The target was a tail assembly chaperone from Enterobacterales: MATKFTLNPKPTFKLSVSIPRPGEDDGVVTLIVRHKTRKQLKDMEDNLKRAAELVDGSADQVDAPLNYLAEIIESWNIDSEYNRDNLALLLENYPRAFDSIVSAYTKELYAVREKNS

The starting binder was a nanobody, numbered here sequentially along its chain: QVQLQESGGGLVQPGGSLRLSCAASGFTINFHAMSWVRQAPGEGREWVSYISPFGLFSYYADSVKGRFTIARDNVKNTLYLLMDSLKSDDTAVYYCARAFWGFRRGRLRLTYDVWGQGTQVTVSS

Backbone model:
């Protein structure tokens, strides 16, 4: 049976993210992520861009990407506890992780499907 | 090979318009953040505009806001910069670049891993 369409989307959904690893094949992680509206995403992106423009290497830049992902991520399947410290380690150890997660999230949220050719 | 190729630069009078093109090969432009960056004679590189993956959000430097528009054509795999109301201060070599948000040593930075060769825009009467 098809699920009834409603105006209120599911509050969370699964997201598979392929994260590049230096000198290794991409690692795939599964996240449980929260639904965000276009307005919420706009505000989150504006905050991130504002933080990046303050480019003098302050602690605020560490907080901005963690705050952005904390709005999105509820849990993960990585073999370590999901918390802010381990999220920071993920970003520190894998330079493409932030971009990979955000790109996968926006692709899934707007239902843009890539076809293999 | 992953490449970016700019075109569409030229000489234009103040108040004029130009459309710059940036053809991407070796990757799908729609899946990536992209920027336009310019370099005036004797100056460092200046960020001009950014478009997020899938084109959801666009951002502009204050110096060009309201005059420039970043856009992409996913069928042609091409990024554009539509420039209106050009001023002499807009004279520069314009580069397109593929962007990502790099996290390094506690800093998030807009980072570029592919650059085009640049196209010259000259605004003079």
């Amino acid at each position: 049976m098809a699920t009834k369409f409603t105006l209120n989307p599911k509050p969370t959904f699964k997201l598979s993210v392929s994260i590049p690893r230096p000198g290794e094949d991409d690692g795939v992680v599964t996240l449980i992520v929260r639904h965000k509206t276009r307005k919420q995403l706009k505000d989150m992106e504006d905050n991130l861009k504002r933080a990046a423009e303050l480019v003098d290497g302050s602690a605020d830049q560490v907080d901005a990407p963690l705050n952005y992902l904390a709005e999105i991520i509820e849990s993960w399947n990585i073999d370590s506890e999901y918390n802010r410290d381990n999220l920071a380690l993920l970003l520190e150890n894998y330079p493409r992780a932030f971009d990979s997660i955000v790109s996968a999230y926006t692709k899934e949220l707007y239902a843009v499907r890539e076809k293999n050719s | 090979q992953v490449q970016l190729q700019e075109s569409g630069g030229g000489l234009v009078q103040p108040g004029g318009s130009l459309r710059l093109s940036c053809a991407a090969s070796g990757f799908t432009i729609n899946f990536h953040a992209m920027s336009w960056v310019r370099q005036a004679p004797g100056e460092g590189r200046e960020w001009v505009s950014y478009i997020s993956p899938f084109g959801l959000f666009s951002y502009y430097a204050d110096s060009v806001k309201g005059r420039f528009t970043i856009a992409r054509d996913n069928v042609k795999n091409t990024l554009y910069l539509l420039m209106d109301s050009l001023k002499s201060d807009d004279t520069a070599v314009y580069y397109c670049a593929r962007a990502f948000w790099g996290f390094r040593r506690g800093r998030l930075r807009l980072t570029y891993d592919v650059w085009g060769q640049g196209t010259q825009v000259t605004v003079s009467s």

The site was largely helical. Along one stretch, the target offered charged side chains, including Arg38, Lys42, Glu45, Asp46 and Lys49. Elsewhere it offered nonpolar ones, such as Leu54, Pro65, Leu91 and Pro95. All the structures and binding outcomes here were computer predictions, not measurements.

Each step mutated the best design so far, which I'll call the template. First came threonine in place of Ser52, in the binder's CDR2 loop, and the prediction was tighter binding. The starting nanobody could not be placed reliably on the target, whereas this variant could. Thr52 only grazed the target's Glu45, so direct contact hardly explained the gain, though its branched side chain may have steadied the loop. This became the template.

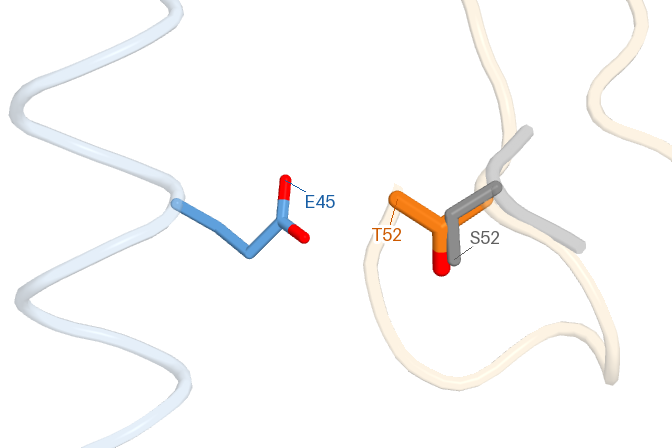
Threonine in place of Ser52 near the target's Glu45, with the old side chain gray, the new one orange and target residues blue. These views use one predicted model apiece and draw its polar contacts as dashes; a bond that most other predictions lack is treated as absent in the text.

The variant with tyrosine in place of Phe57, also in CDR2, was predicted to be a worse binder. Phenylalanine had rested against the target's Arg38, Leu41, Lys42 and Glu45. Tyrosine added a hydrogen bond to the Lys42 backbone but let go of Arg38 and Leu41, and the binder's Leu56 lost its backbone hydrogen bond to Arg38. The hydroxyl apparently cost more than it brought.

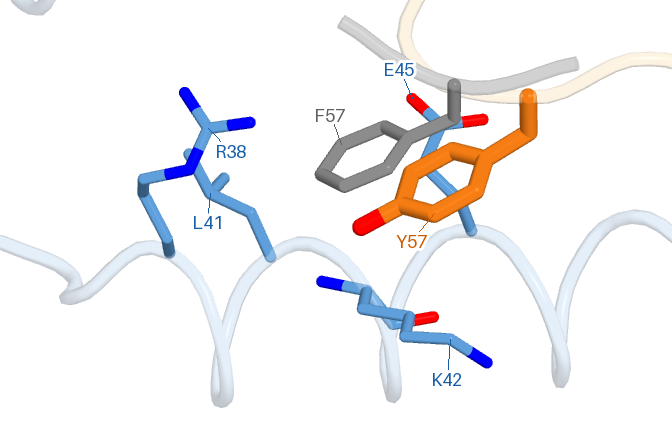
Tyrosine in place of Phe57, with the target's Arg38, Leu41, Lys42 and Glu45.

With histidine in place of Phe57, modelled binding was far weaker. No dependable bound arrangement emerged. Perhaps a smaller, more polar ring was a poor cover for the target's Leu41 and the hydrocarbon stems of its charged neighbors.

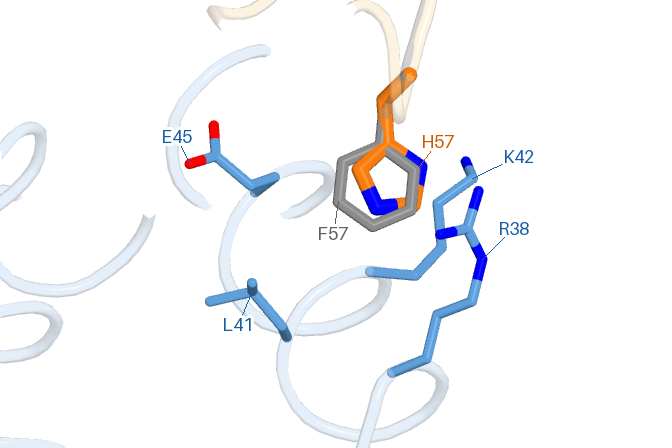
Histidine in place of Phe57, overlaid on the template's pose, with the target's Arg38, Leu41, Lys42 and Glu45.

The next step put methionine in place of Phe57 and, in CDR3, valine in place of Phe103 and histidine in place of Arg107. The template remained the better predicted binder. Phe103 had lain against the target's Pro65, Leu91 and Glu92, while Arg107 had no lasting partner. The variant's placement was uncertain. Removing two aromatic rings plausibly hurt, but no single mutation could be blamed.

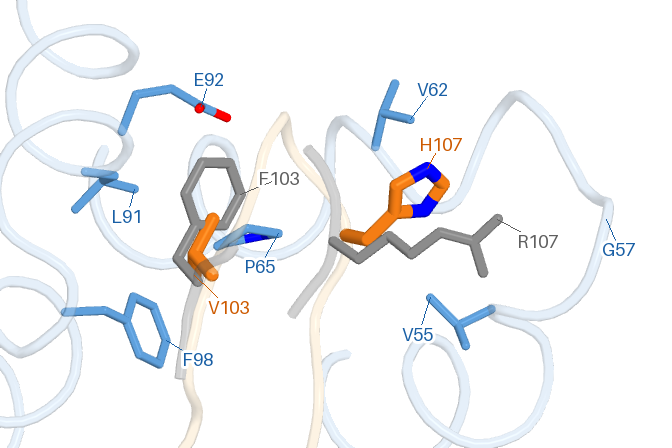
Valine in place of Phe103 and histidine in place of Arg107, with target residues including Val62, Pro65, Leu91 and Glu92.

Histidine in place of Tyr59, in CDR2, came out as probably looser than the template in the calculation. Tyrosine had leaned on the target's Glu45, Asp46 and Lys49, and hydrogen-bonded to Asp46. Histidine kept only Lys49, suggesting that it lacked the reach to span this stretch of helix.

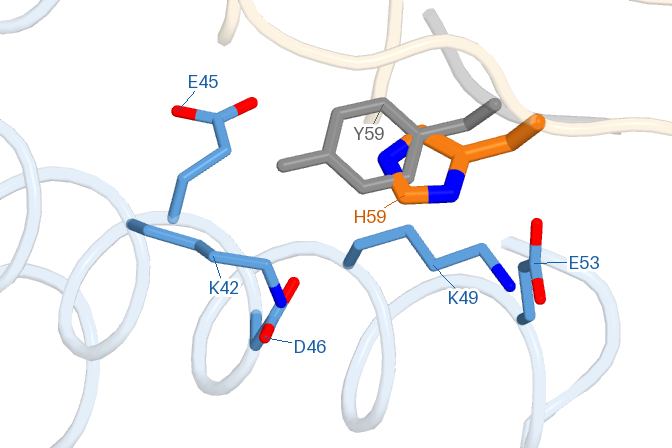
Histidine in place of Tyr59, with target residues including Glu45, Asp46 and Lys49.

The variant with serine in place of Tyr59 was predicted to be a far worse binder. It had no convincing position on the target. Serine retained a hydroxyl, but presumably could neither carry it out to the target's Asp46 nor replace the ring's broad surface.

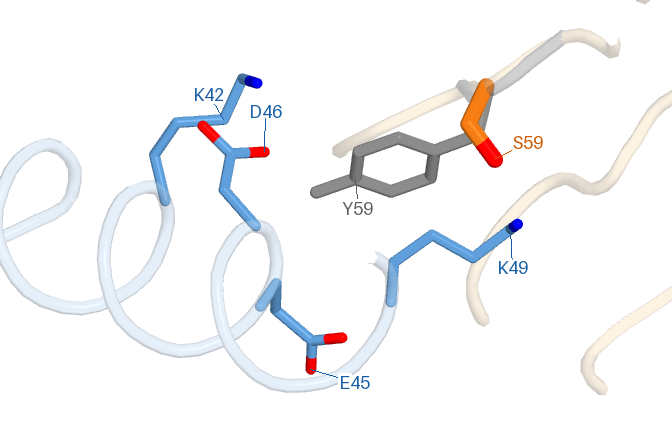
Serine in place of Tyr59, overlaid on the template's pose, with the target's Lys42, Glu45, Asp46 and Lys49.

With histidine in place of Tyr59 and asparagine in place of both Phe103 and Arg107, the nanobody was expected to bind less tightly. It shifted on the target. His59 missed the target's Asp46, while Asn103 and Asn107 merely brushed the target's Leu91 and Val62, respectively. The binder's Leu108 also came away from the target's Leu48 and Phe98, so the losses extended across both loops.

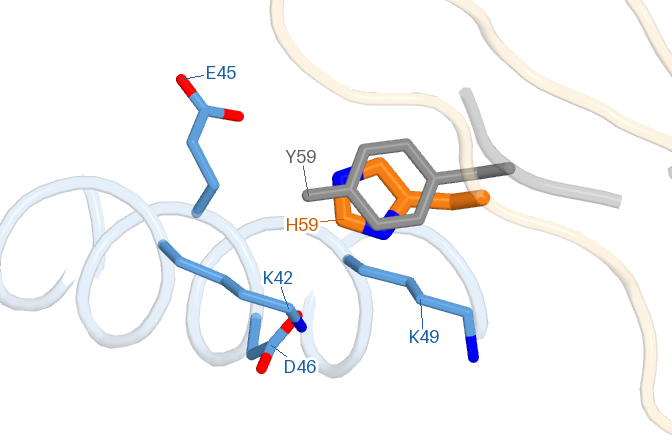
Histidine in place of Tyr59 in the triple variant, with the target's Lys42, Glu45, Asp46 and Lys49.

Within CDR2, putting histidine in place of Phe54, isoleucine in place of Leu56 and valine in place of Phe57 left the template ahead in predicted binding. His54 preserved contact with the target's Thr106 and Lys107. However, Ile56 lacked the backbone hydrogen bond to the target's Arg38, and the short Val57 reached neither that arginine nor Leu41. This echoed the losses with Tyr57, although the three mutations were not separated.

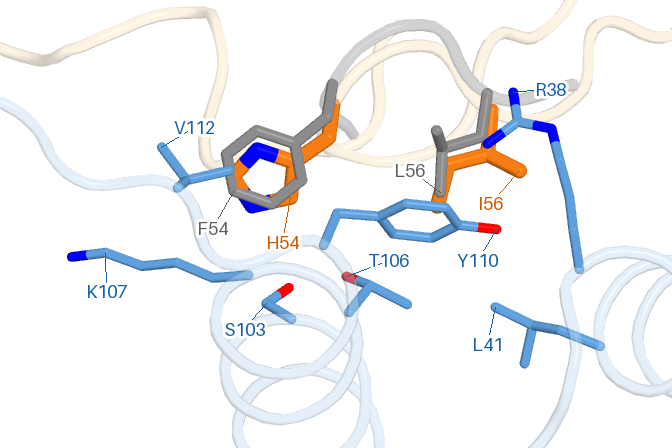
Histidine in place of Phe54 and isoleucine in place of Leu56, with target residues including Arg38, Thr106, Lys107 and Tyr110.

Arginine in place of Trp101, in CDR3, drew a prediction of tighter binding than the template. Tryptophan had touched the target's Leu48, Ala52 and Phe98. Arginine kept Phe98 and formed salt bridges with the target's Glu45 and Asp99, while its backbone hydrogen-bonded to Asp99. A positive charge between two acids seemed to repay the lost nonpolar contact, and Arg101 was carried forward.

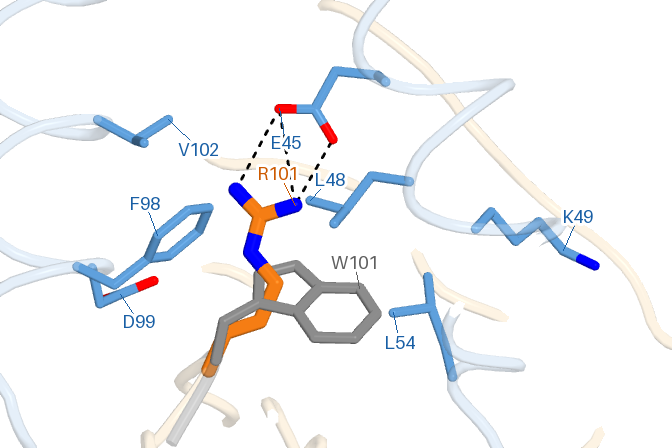
Arginine in place of Trp101, with target residues including Glu45, Leu48, Phe98 and Asp99.

The variant with tyrosine in place of Phe103 was computed to be about as good a binder as the template. Either ring sat against the target's Pro65, Leu91 and Glu92, with the same backbone-to-backbone hydrogen bond to Pro95. The added hydroxyl found no partner, and the template stayed unchanged.

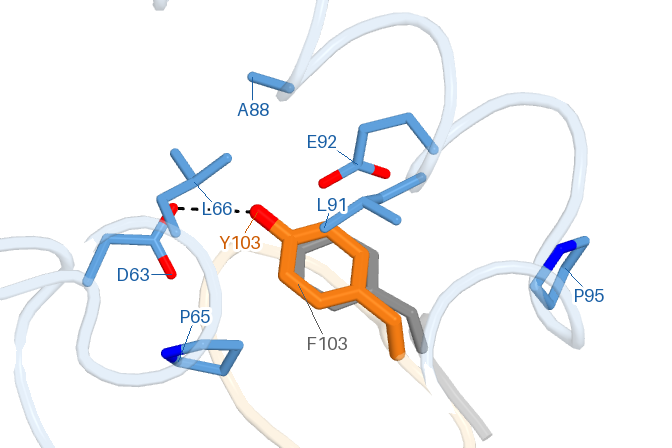
Tyrosine in place of Phe103, with target residues including Pro65, Leu91, Glu92 and Pro95.

With asparagine in place of Tyr112, in CDR3, predicted binding weakened. Neither residue made a persistent contact with the target, so the interface offered no explanation. The tyrosine may have supported the loop's own shape.

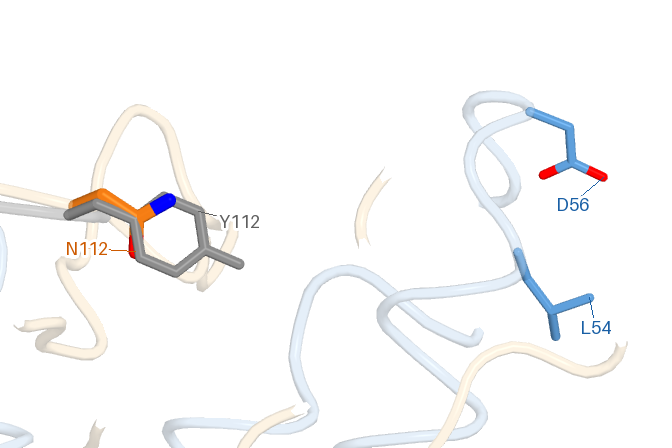
Asparagine in place of Tyr112, with the target's Leu54 and Asp56.

Combining tryptophan in place of Arg101, isoleucine in place of Gly102 and tyrosine in place of Phe103 roughly matched the template's predicted binding. Trp101 gave up the salt bridges and touched the target's Ala52. Where glycine had scarcely met the target's Pro95, isoleucine lay against both Pro95 and Arg96, and Tyr103 kept the existing contacts. Gains and losses may have cancelled, and the combination was not adopted.

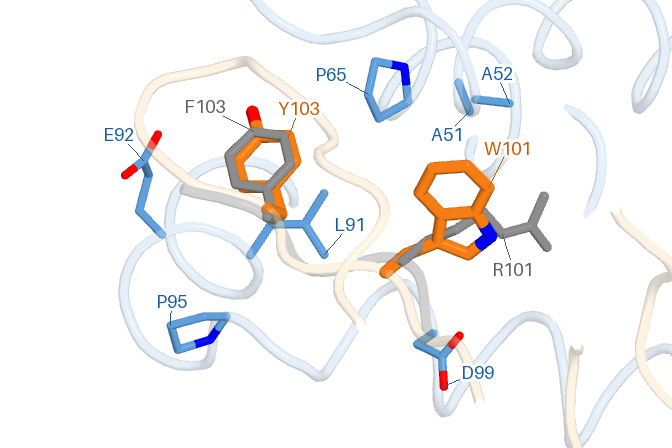
Tryptophan in place of Arg101 and tyrosine in place of Phe103, with target residues including Ala52, Pro65, Leu91 and Asp99.

Next came tyrosine in place of Phe54, isoleucine in place of Gly102 and tyrosine in place of Phe103, together predicted to bind more tightly. Ile102 again covered the target's Pro95 and Arg96, and this time Tyr103 touched and hydrogen-bonded to the target's Asp63. Tyr54 stayed against the target's Lys107 and Ala111 but left Thr106. The fuller CDR3 contact may have helped, though this step alone could not assign credit. All three entered the template.

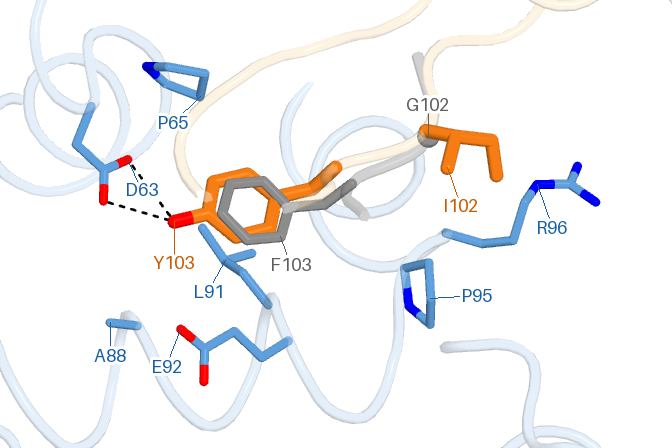
Tyrosine in place of Phe103 and isoleucine in place of Gly102, with target residues including Asp63, Pro65, Pro95 and Arg96.

On that template, the variant with tryptophan in place of Arg101 was a better predicted binder. The salt bridges went, but the backbone hydrogen bond to the target's Asp99 survived, and the ring settled against the target's Lys49, Ala52 and Leu54. The binder's Trp47 and Tyr50 also gained contact with that leucine and lysine, respectively. Since arginine had been preferred earlier, the choice at 101 apparently depended on the other mutations.

This variant became the template. It differed only by Tyr54 from the combination that had merely tied two steps before, which suggested that Tyr54 helped, although its contacts did not show why.

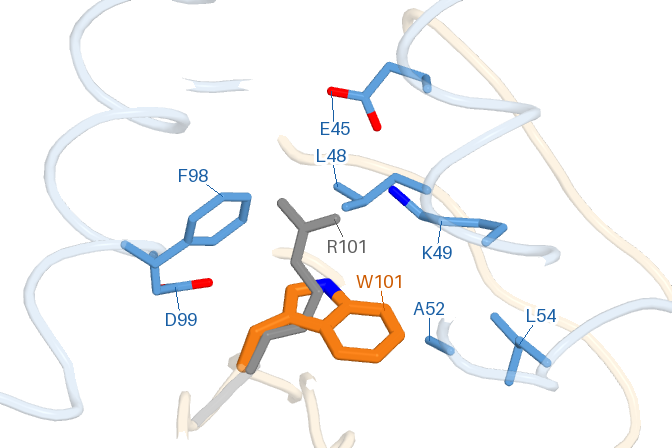
Tryptophan in place of Arg101, with target residues including Glu45, Lys49, Ala52, Leu54 and Asp99.

With glutamine in place of Tyr59, the nanobody was modelled as binding less tightly. Glutamine still hydrogen-bonded to the target's Asp46 and touched Lys49, but no longer packed against Asp46, and other contacts around Lys49 rearranged. Taken with histidine and serine, this suggested that the position needed both tyrosine's ring and its far-reaching hydroxyl.

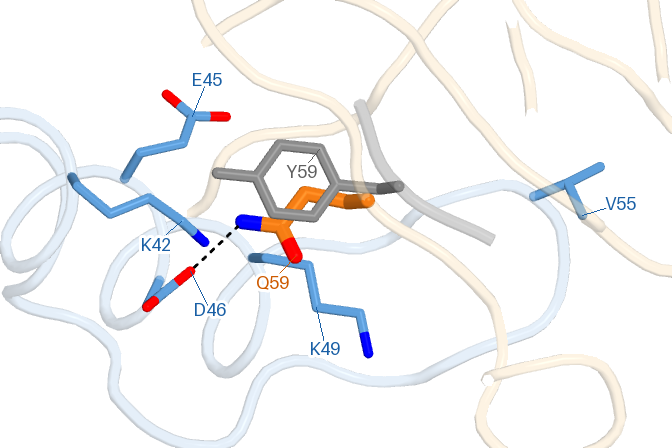
Glutamine in place of Tyr59, with target residues including Glu45, Asp46 and Lys49.

Putting phenylalanine in place of Trp101 left the template as the stronger predicted binder. The smaller ring held on to the target's Lys49 and Leu54, and the backbone bond to Asp99 remained, but contact with Ala52 disappeared. The binder's Trp47 and Tyr50 lost packing too. Tryptophan's breadth seemed to matter beyond simply being aromatic.

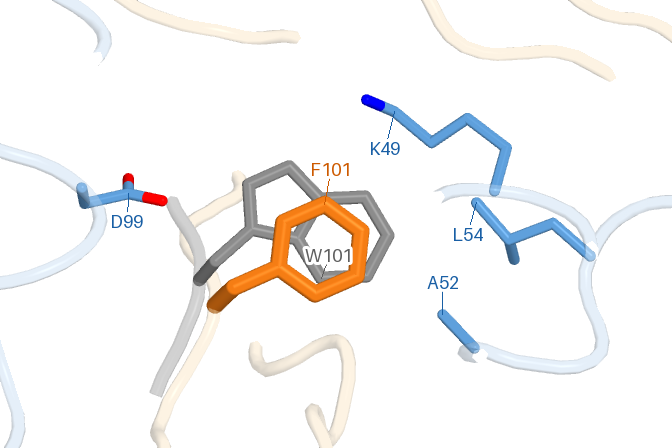
Phenylalanine in place of Trp101, with the target's Lys49, Ala52, Leu54 and Asp99.

For leucine in place of Tyr103, the prediction was far looser binding. Leucine kept the target's Pro65 and Leu91 and the backbone bond to Pro95, but lost Asp63 and Glu92. A salt bridge from the binder's Arg107 to the target's Glu53 also broke. Because phenylalanine had earlier done about as well as tyrosine, the missing ring probably mattered, and not just the hydroxyl.

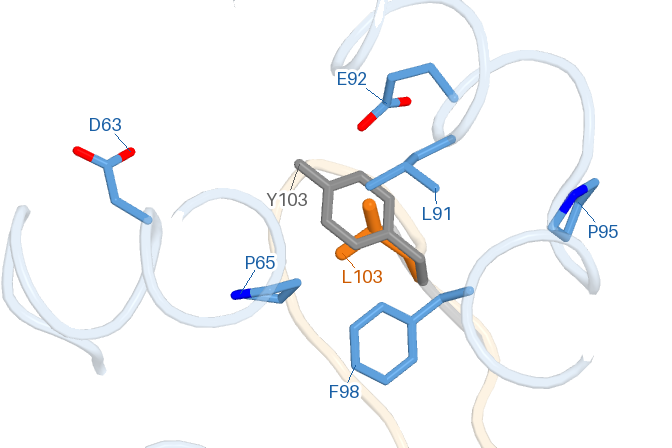
Leucine in place of Tyr103, with target residues including Asp63, Pro65, Leu91 and Glu92.

The best design overall carried Thr52, Tyr54, Ile102 and Tyr103, with the original Trp101 restored, and was predicted to bind far better than the start, through a confidently modelled interface. Its sequence was: QVQLQESGGGLVQPGGSLRLSCAASGFTINFHAMSWVRQAPGEGREWVSYITPYGLFSYYADSVKGRFTIARDNVKNTLYLLMDSLKSDDTAVYYCARAFWIYRRGRLRLTYDVWGQGTQVTVSS

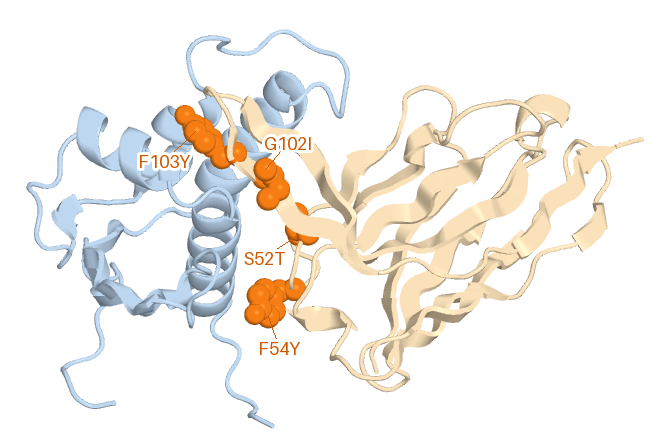
The final complex, with the target pale blue, the binder pale orange and side chains that differ from the start as orange spheres.

So what did this target want? The predictions favored broad aromatic side chains, even against charged residues. In CDR2, that meant Phe57 against the target's Arg38, Leu41, Lys42 and Glu45, and Tyr59 both packing against and hydrogen-bonding to the target's Asp46. Threonine at 52 and tyrosine at 54 were also preferred, for less visible reasons.

In CDR3, they favored a combination: Trp101 against the target's Lys49, Ala52 and Leu54, nonpolar Ile102 over its Pro95 and Arg96, and Tyr103 spanning its Asp63, Pro65, Leu91 and Glu92. Arginine led at 101 only before positions 54, 102 and 103 changed, so such a preference is worth retesting as a design evolves. The predictions argued against a more polar ring at 57, smaller side chains at 59, 101 or 103, and assuming that a residue without target contacts, like Tyr112, was free to change.